Side-chain replacements in a minibinder against CwlO

The target was the CwlO protein from Lactobacillaceae, or possibly one domain of it.

Target sequence: MVTSIGRMAVALCELVIDTGTSLVGHSPYVWGGGRNSWSIAARQFDCSSFVRWCFANSGVFAGNVGDAVTYSQTSLGQGVPWSNIRRGDIFFMDHIGHVGIYLGGQYFLHDSPSSPTGGVGVSRLSDVVDRDDRAYAVPWYDIVDGVVRRLV

Starting binder sequence: MSEESKRYIRGIEKLFESTEADGRVLSPEEEELRRYILANIDKLSKEEQSAAMHRLLVGFGIILSKEERARQ

Computed backbone of the complex, before any changes:
Amino acid sequence: MVTSIGRMAVALCELVIDTGTSLVGHSPYVWGGGRNSWSIAARQFDCSSFVRWCFANSGVFAGNVGDAVTYSQTSLGQGVPWSNIRRGDIFFMDHIGHVGIYLGGQYFLHDSPSSPTGGVGVSRLSDVVDRDDRAYAVPWYDIVDGVVRRLV
Amino acid sequence: MSEESKRYIRGIEKLFESTEADGRVLSPEEEELRRYILANIDKLSKEEQSAAMHRLLVGFGIILSKEERARQ
Repeated sequence: MVTSIGRMAVALCELVIDTGTSLVGHSPYVWGGGRNSWSIAARQFDCSSFVRWCFANSGVFAGNVGDAVTYSQTSLGQGVPWSNIRRGDIFFMDHIGHVGIYLGGQYFLHDSPSSPTGGVGVSRLSDVVDRDDRAYAVPWYDIVDGVVRRLV
Repeated sequence: MSEESKRYIRGIEKLFESTEADGRVLSPEEEELRRYILANIDKLSKEEQSAAMHRLLVGFGIILSKEERARQ
């Protein structure tokens, strides 16, 4: 028998994910966006403000709107080892310079100029990060930091 | 075509590329949905575009359907 707490956590993770995926293809990456009412209404976010918005819009506290930066997000919720990452966890990349929501199956939801849409998109950890220097292009899994936070 | 519509279409096409690289075989329903979106992008509202993307993400198993969520 799954506990009512366990069912609530799964349902809440799915609401967070549904909220964020509703913006795929409709929300550009805007550095500094998503920290005031104007940019939020325009659906203009960066990586960390997008993550905060997904959780906050689902009723899960994810830090103050004005302080939604990757470094403050590394202390949210419960820390779990990378090996225990699951659908709905947030994880960090590029020396804590980027954050995404893990979806399972090596997929993650994030807001990045390097995503397929150039904004809110779904990437696979094996997808190559869009860089200026193709000689050193690497998959997302090579720049994962190993920090994982479970907010639900 | 607007820049927003171009971004949406690029996202759709990349999604198909990623799932094919993952060894996924496209269903006839998924291929038909892809064609419908590409042919009708200028006539779809933002709500319709979002619903179509959601159906694709569910169809690819990237997000759960409403029924699948209820069984969790």

All structures and binding outcomes described here were predicted by computation, and none was measured.

1. The replacement I63->P lowered predicted affinity relative to the starting design, which remained the running best. Binder I63 lay in a loop, against target I17. Proline offers less hydrophobic reach and restricts the backbone, and either could explain why the mutant had no reliable binding position.

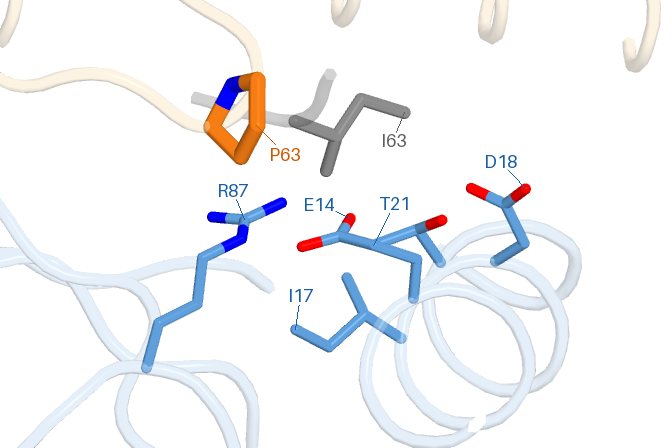
Binder I63->P, overlaid on the earlier pose near target E14, I17, D18, T21 and R87, with the old side chain gray, the new one orange and target residues blue. Dashes in these pictures mark polar contacts in a single prediction; the text follows the consensus of the predictions, so the two can differ.

2. With E4->L, the binder underperformed in silico. Its E4, in helix 1, had only grazed target G25 and H26, yet the leucine mutant could not be placed with confidence. So marginal a contact did not explain the loss.

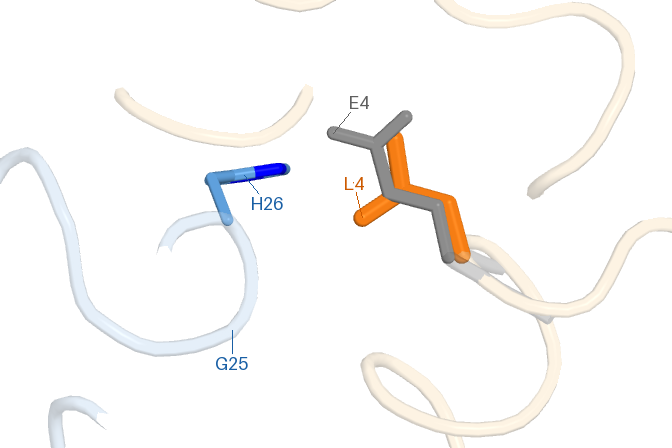
Binder E4->L, overlaid on the earlier pose near target G25 and H26.

3. The pair L57->E and R69->K was disfavored by the calculation. Binder L57, in helix 3, had rested against target T21, while R69, in helix 4, lay along target E14 and D18 and formed a salt bridge with D18. The mutant's placement was uncertain. A charge at a hydrophobic contact or a shorter basic side chain could have been responsible.

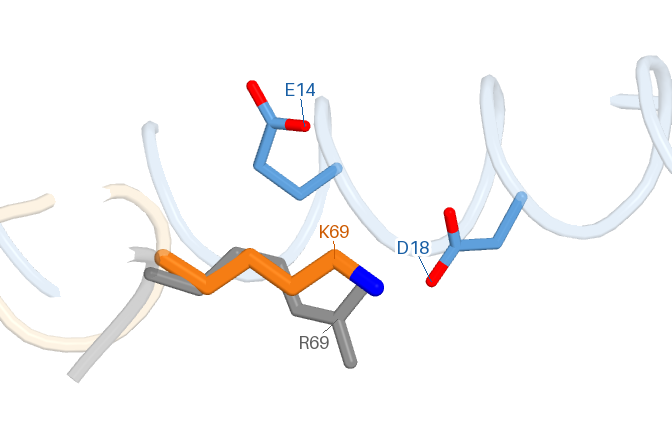
Binder R69->K, overlaid on the earlier pose beside target E14 and D18.

4. The mutant I63->E was less likely to bind, by the model, and gave no dependable complex. A carboxylate is costly to remove from water and was probably a poor partner for target I17, which the binder's isoleucine had covered.

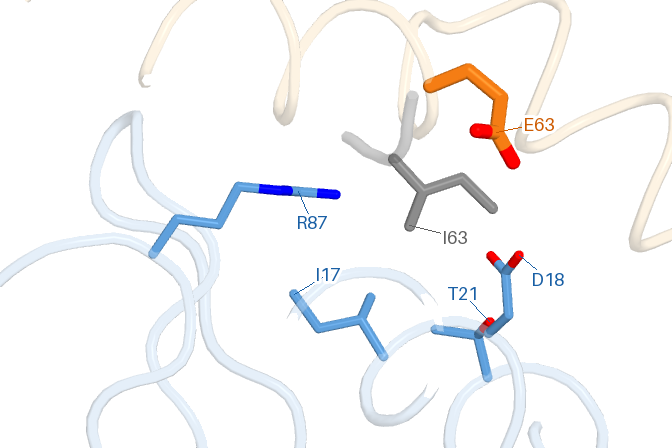
Binder I63->E, overlaid on the earlier pose near target I17, D18, T21 and R87.

5. Predicted affinity was about unchanged by D22->N, and the starting design was retained. In binder helix 1, the salt bridge from D22 to target R124 became a hydrogen bond, with side-chain packing preserved. Elsewhere, binder S50 lost its hydrogen bond to the backbone of target S22. A neutral polar partner apparently served R124 about as well as an acid.

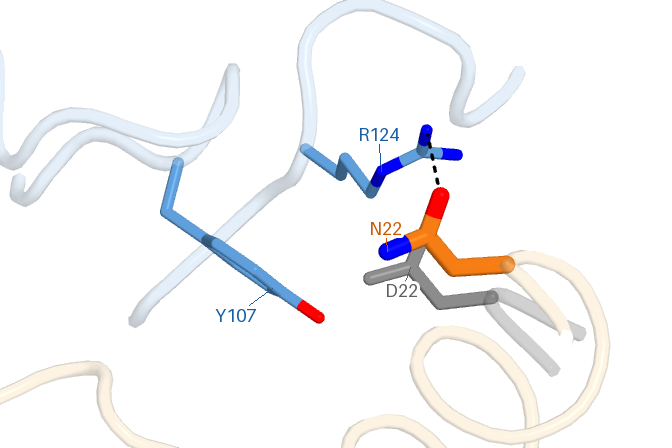
Binder D22->N with target Y107 and R124.

6. Reversing a charge with R69->E decreased predicted affinity and left the binding position unresolved. The binder's arginine had complemented target E14 and D18, whereas glutamate would be expected to repel both.

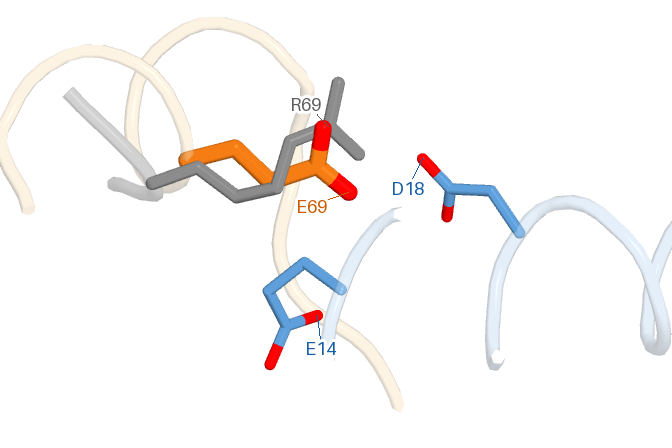
Binder R69->E with target E14 and D18.

7. The mutant R69->N also underperformed in silico, with no trustworthy placement. Short, neutral asparagine could not reproduce the salt bridge to target D18. Avoiding repulsion therefore seemed insufficient, and the binder probably benefited from arginine's charge and reach.

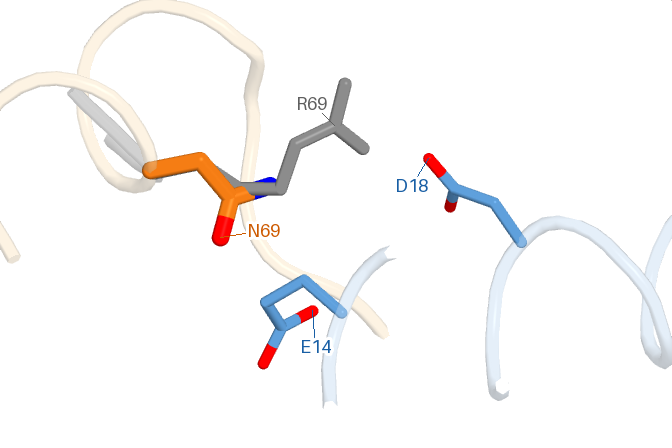
Binder R69->N, overlaid on the earlier pose beside target E14 and D18.

8. The replacement I12->L greatly increased predicted affinity and became the running best. Neither side chain at this helix 1 position made steady contact with the target, but binder K14 gained a salt bridge to target D127. The effect was presumably indirect. Leucine suits helices better than beta-branched isoleucine and may have adjusted how this one sat.

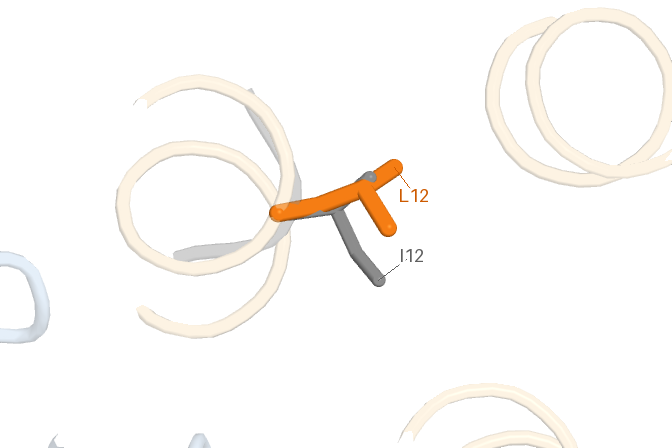
Binder I12->L, with no target residue close enough to be drawn.

9. The calculation strongly disfavored I63->Y, which was made on the L12 design. Binder I63 had still been in contact with target I17, and the mutant found no convincing orientation. Together with the proline and glutamate results, this suggested that the site suited a medium-sized aliphatic side chain.

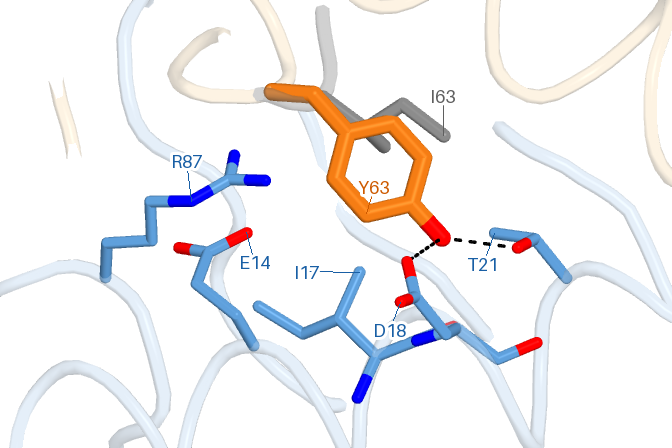
Binder I63->Y with target E14, I17, D18, T21 and R87.

10. Combining K14->V and S18->M made the binder far less likely to bind, by the model. Its K14 had touched target P116 and paired with D127. Its S18, also in helix 1, had lain against target Y107 and R124, bonding to R124 through the backbone. No reliable complex emerged, perhaps because of the lost charge, crowding by methionine, or both.

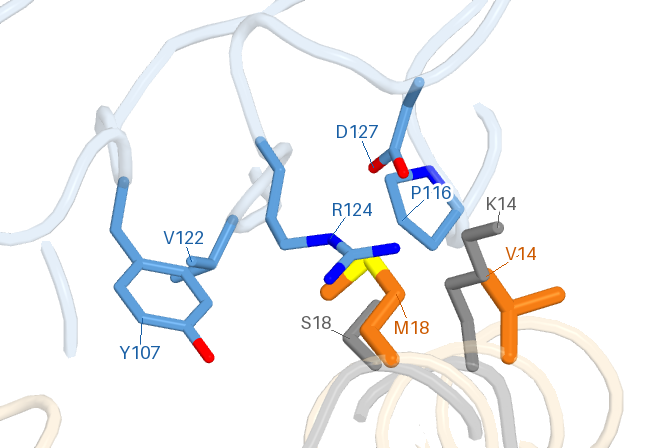
Binder S18->M and K14->V with target Y107, P116, V122, R124 and D127.

11. Predicted affinity fell sharply with M53->D and L64->H. Binder M53, in helix 3, had covered target V24, and the loop residue L64 had leaned on target E14. Both replacements put polar groups in place of greasy ones, which plausibly explained the uncertain docking, although their effects were not separated.

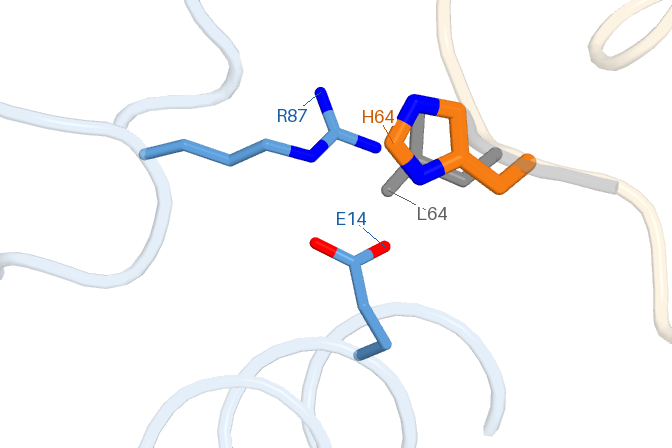
Binder L64->H, overlaid on the earlier pose near target E14 and R87.

12. The mutant with Y8->R and K46->P outperformed the running best by a wide margin in silico and took its place. In helix 1, Y8 had touched target G25, whereas R8 lay against target T117 and hydrogen-bonded to its backbone. In helix 3, P46 met target H26 as K46 had. The binder shifted, so that its L15 reached target P116, its T19 met target Y107, and its S18 hydrogen-bonded to target D127. It gave up the contacts of its R7 and R10 with target T117, and of its K14 with target P116. The new seating may have produced the gain, but neither replacement could be credited alone.

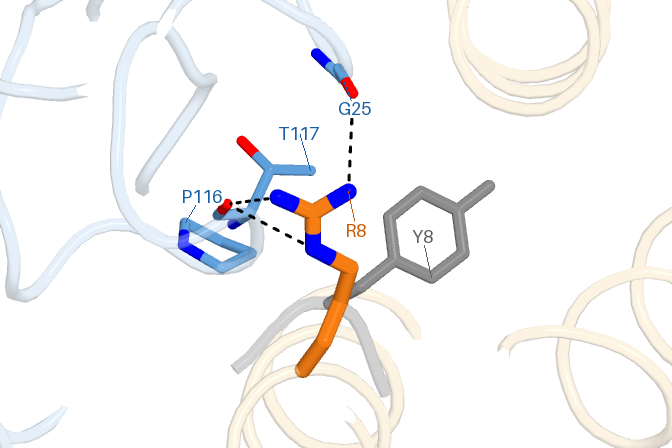
Binder Y8->R near target G25, P116 and T117, with the old binder overlaid on the new pose.

13. The replacement L12->Y performed about equally in silico and was not carried forward. Binder L12 had by now come to touch target P116, and tyrosine met T117 instead. Binder L15 moved from target P116 to V122, while binder H54 and Q72 gained contacts with target T21 and A11, respectively. These exchanges appeared to balance out.

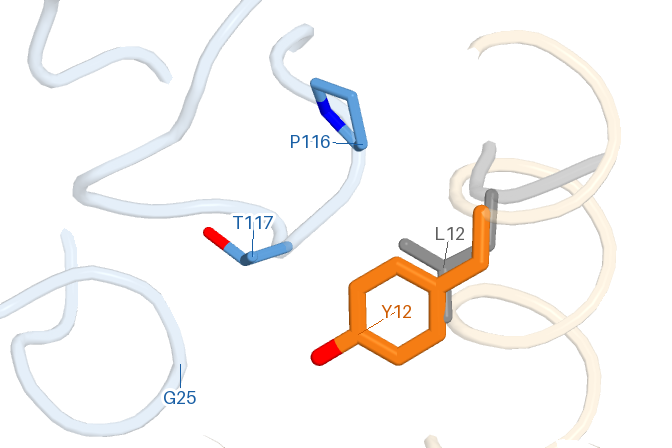
Binder L12->Y with target G25, P116 and T117.

14. Together, R8->Y and T19->S caused a large decrease in predicted affinity, and the binding position became indeterminate. The binder lost the arginine that had bonded to the backbone of target T117, and a methyl group from the threonine against target Y107. Either might have helped to hold helix 1 in its shifted position.

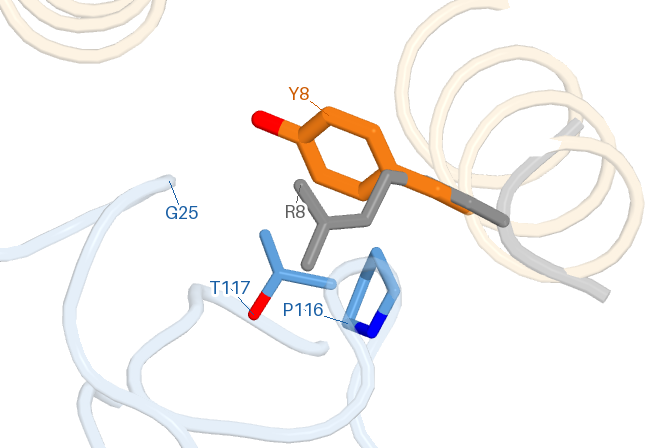
Binder R8->Y with target G25, P116 and T117.

15. The pair S50->A and H54->D, both in helix 3, was heavily disfavored by the calculation. Binder A50 still touched target H26 but lacked serine's hydrogen bond to the backbone of target V24. Binder H54 had brushed target D18 and T21, whereas D54 made no steady contact. Target Y107 also changed hydrogen-bond partners, from binder D22 to T19. The missing hydroxyl or an acid near target D18 may have accounted for the decline.

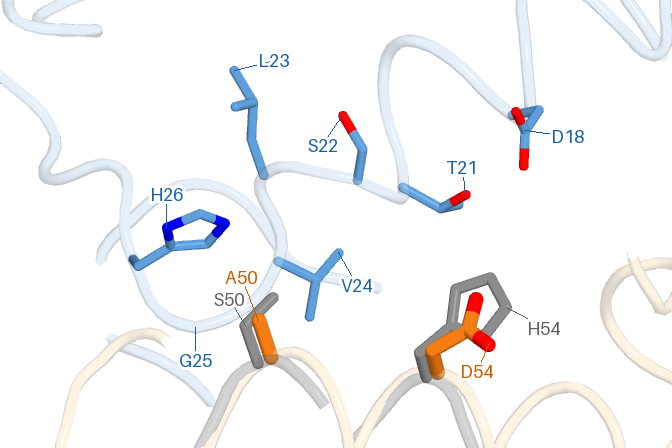
Binder S50->A and H54->D with target D18, T21, S22, L23, V24, G25 and H26.

16. Predicted affinity increased with Q49->R, and this mutant became the running best. In helix 3, Q49 had scarcely reached target G25, but the longer arginine lay against it and hydrogen-bonded to its backbone. Binder R8 also gained a bond to the backbone of target S115. These gains apparently outweighed a lost contact between binder S50 and target H26, and the approach of binder R10 to the like-charged target R134.

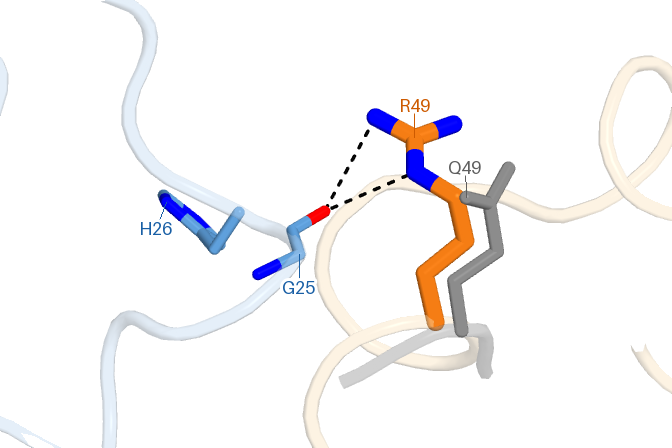
Binder Q49->R with target G25 and H26.

17. The mutant carrying L12->M and L15->R was much less likely to bind, by the model. Both binder leucines had rested on target P116, and L15 also on Y107. No credible complex was obtained. Arginine seemed ill suited to those ring surfaces, but methionine was not tested alone.

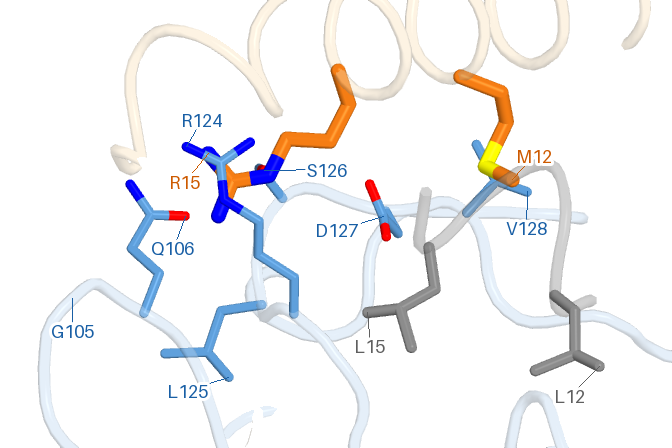
Binder L15->R and L12->M, overlaid on the earlier pose near target G105, Q106, R124, L125, S126, D127 and V128.

18. With R7->K and L15->I, the binder underperformed badly in silico and could not be positioned reliably. Its R7, in helix 1, had engaged target D130 through a salt bridge and a hydrogen bond to the backbone, while its L15 contacted target Y107 and P116. Charge and hydrophobicity were conserved, so side-chain shape probably mattered at one or both positions.

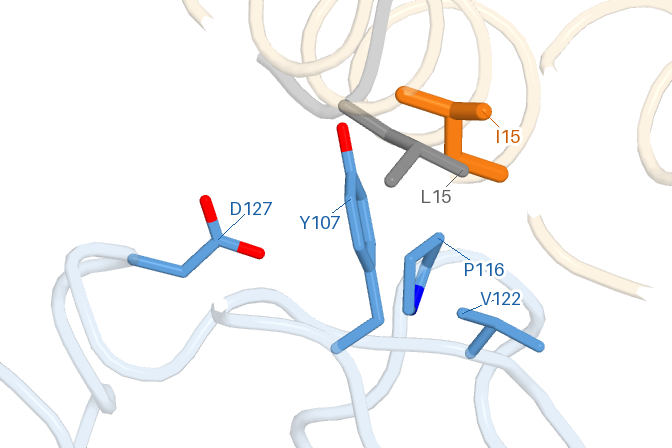
Binder L15->I with target Y107, P116, V122 and D127.

19. The replacements K14->V and S18->Y lowered predicted affinity steeply. Binder K14 had lain against target D127 and bonded to the backbone of V128, but valine made no lasting contact. Binder Y18 spread over target Y107, R124 and D127 without serine's hydrogen bond to D127. Binder R8 also lost its contacts with target S115 and G118, and binder R10 its salt bridge to target D130. The added bulk apparently did not compensate for the lost polar interactions.

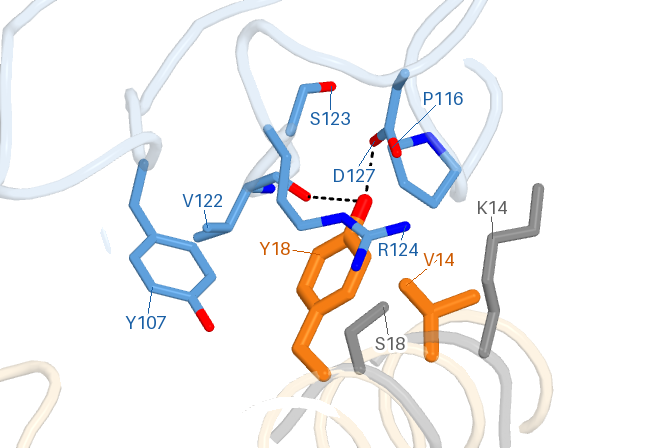
Binder S18->Y and K14->V near target Y107, P116, V122, S123, R124 and D127, with the old binder overlaid on the new pose.

The best design overall was mutant 16, which carried Y8->R, I12->L, K46->P and Q49->R. It far outperformed the starting design in silico, and its interface was predicted with confidence.

Final binder sequence: MSEESKRRIRGLEKLFESTEADGRVLSPEEEELRRYILANIDKLSPEERSAAMHRLLVGFGIILSKEERARQ

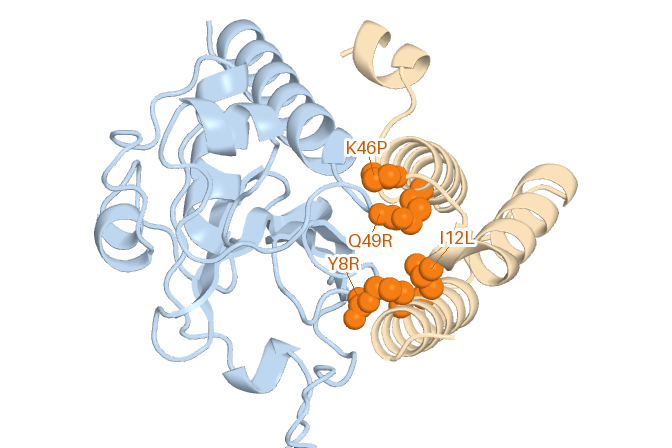
The final complex, with the target pale blue, the binder pale orange and the side chains that differ from the start shown as orange spheres.

The predictions favored a binder whose helix 1 combined hydrophobic and polar contacts. Binder L12 and L15 covered target P116, and L15 and T19 met target Y107. Position 12 also tolerated tyrosine. Basic R7 and R10 paired with target D130, while K14 and the small, polar S18 engaged target D127. Opposite target R124, either aspartate or asparagine served at binder position 22, as tested in the starting design. Arginines at binder positions 8 and 49 reached exposed target backbone, at S115 and P116 and at G25, respectively.

Further along the binder, the calculations favored keeping hydrophobic M53 and L57 over target V24, the loop residues I62, I63 and L64 against target Y107, T21 and E14, respectively, and R69 beside the acidic target E14 and D18. They argued against proline, glutamate or tyrosine at binder position 63, and against glutamate or asparagine at 69. On the less certain evidence of paired replacements, they also disfavored acids at 53, 54 and 57, altering L15, and shortening K14 while enlarging S18.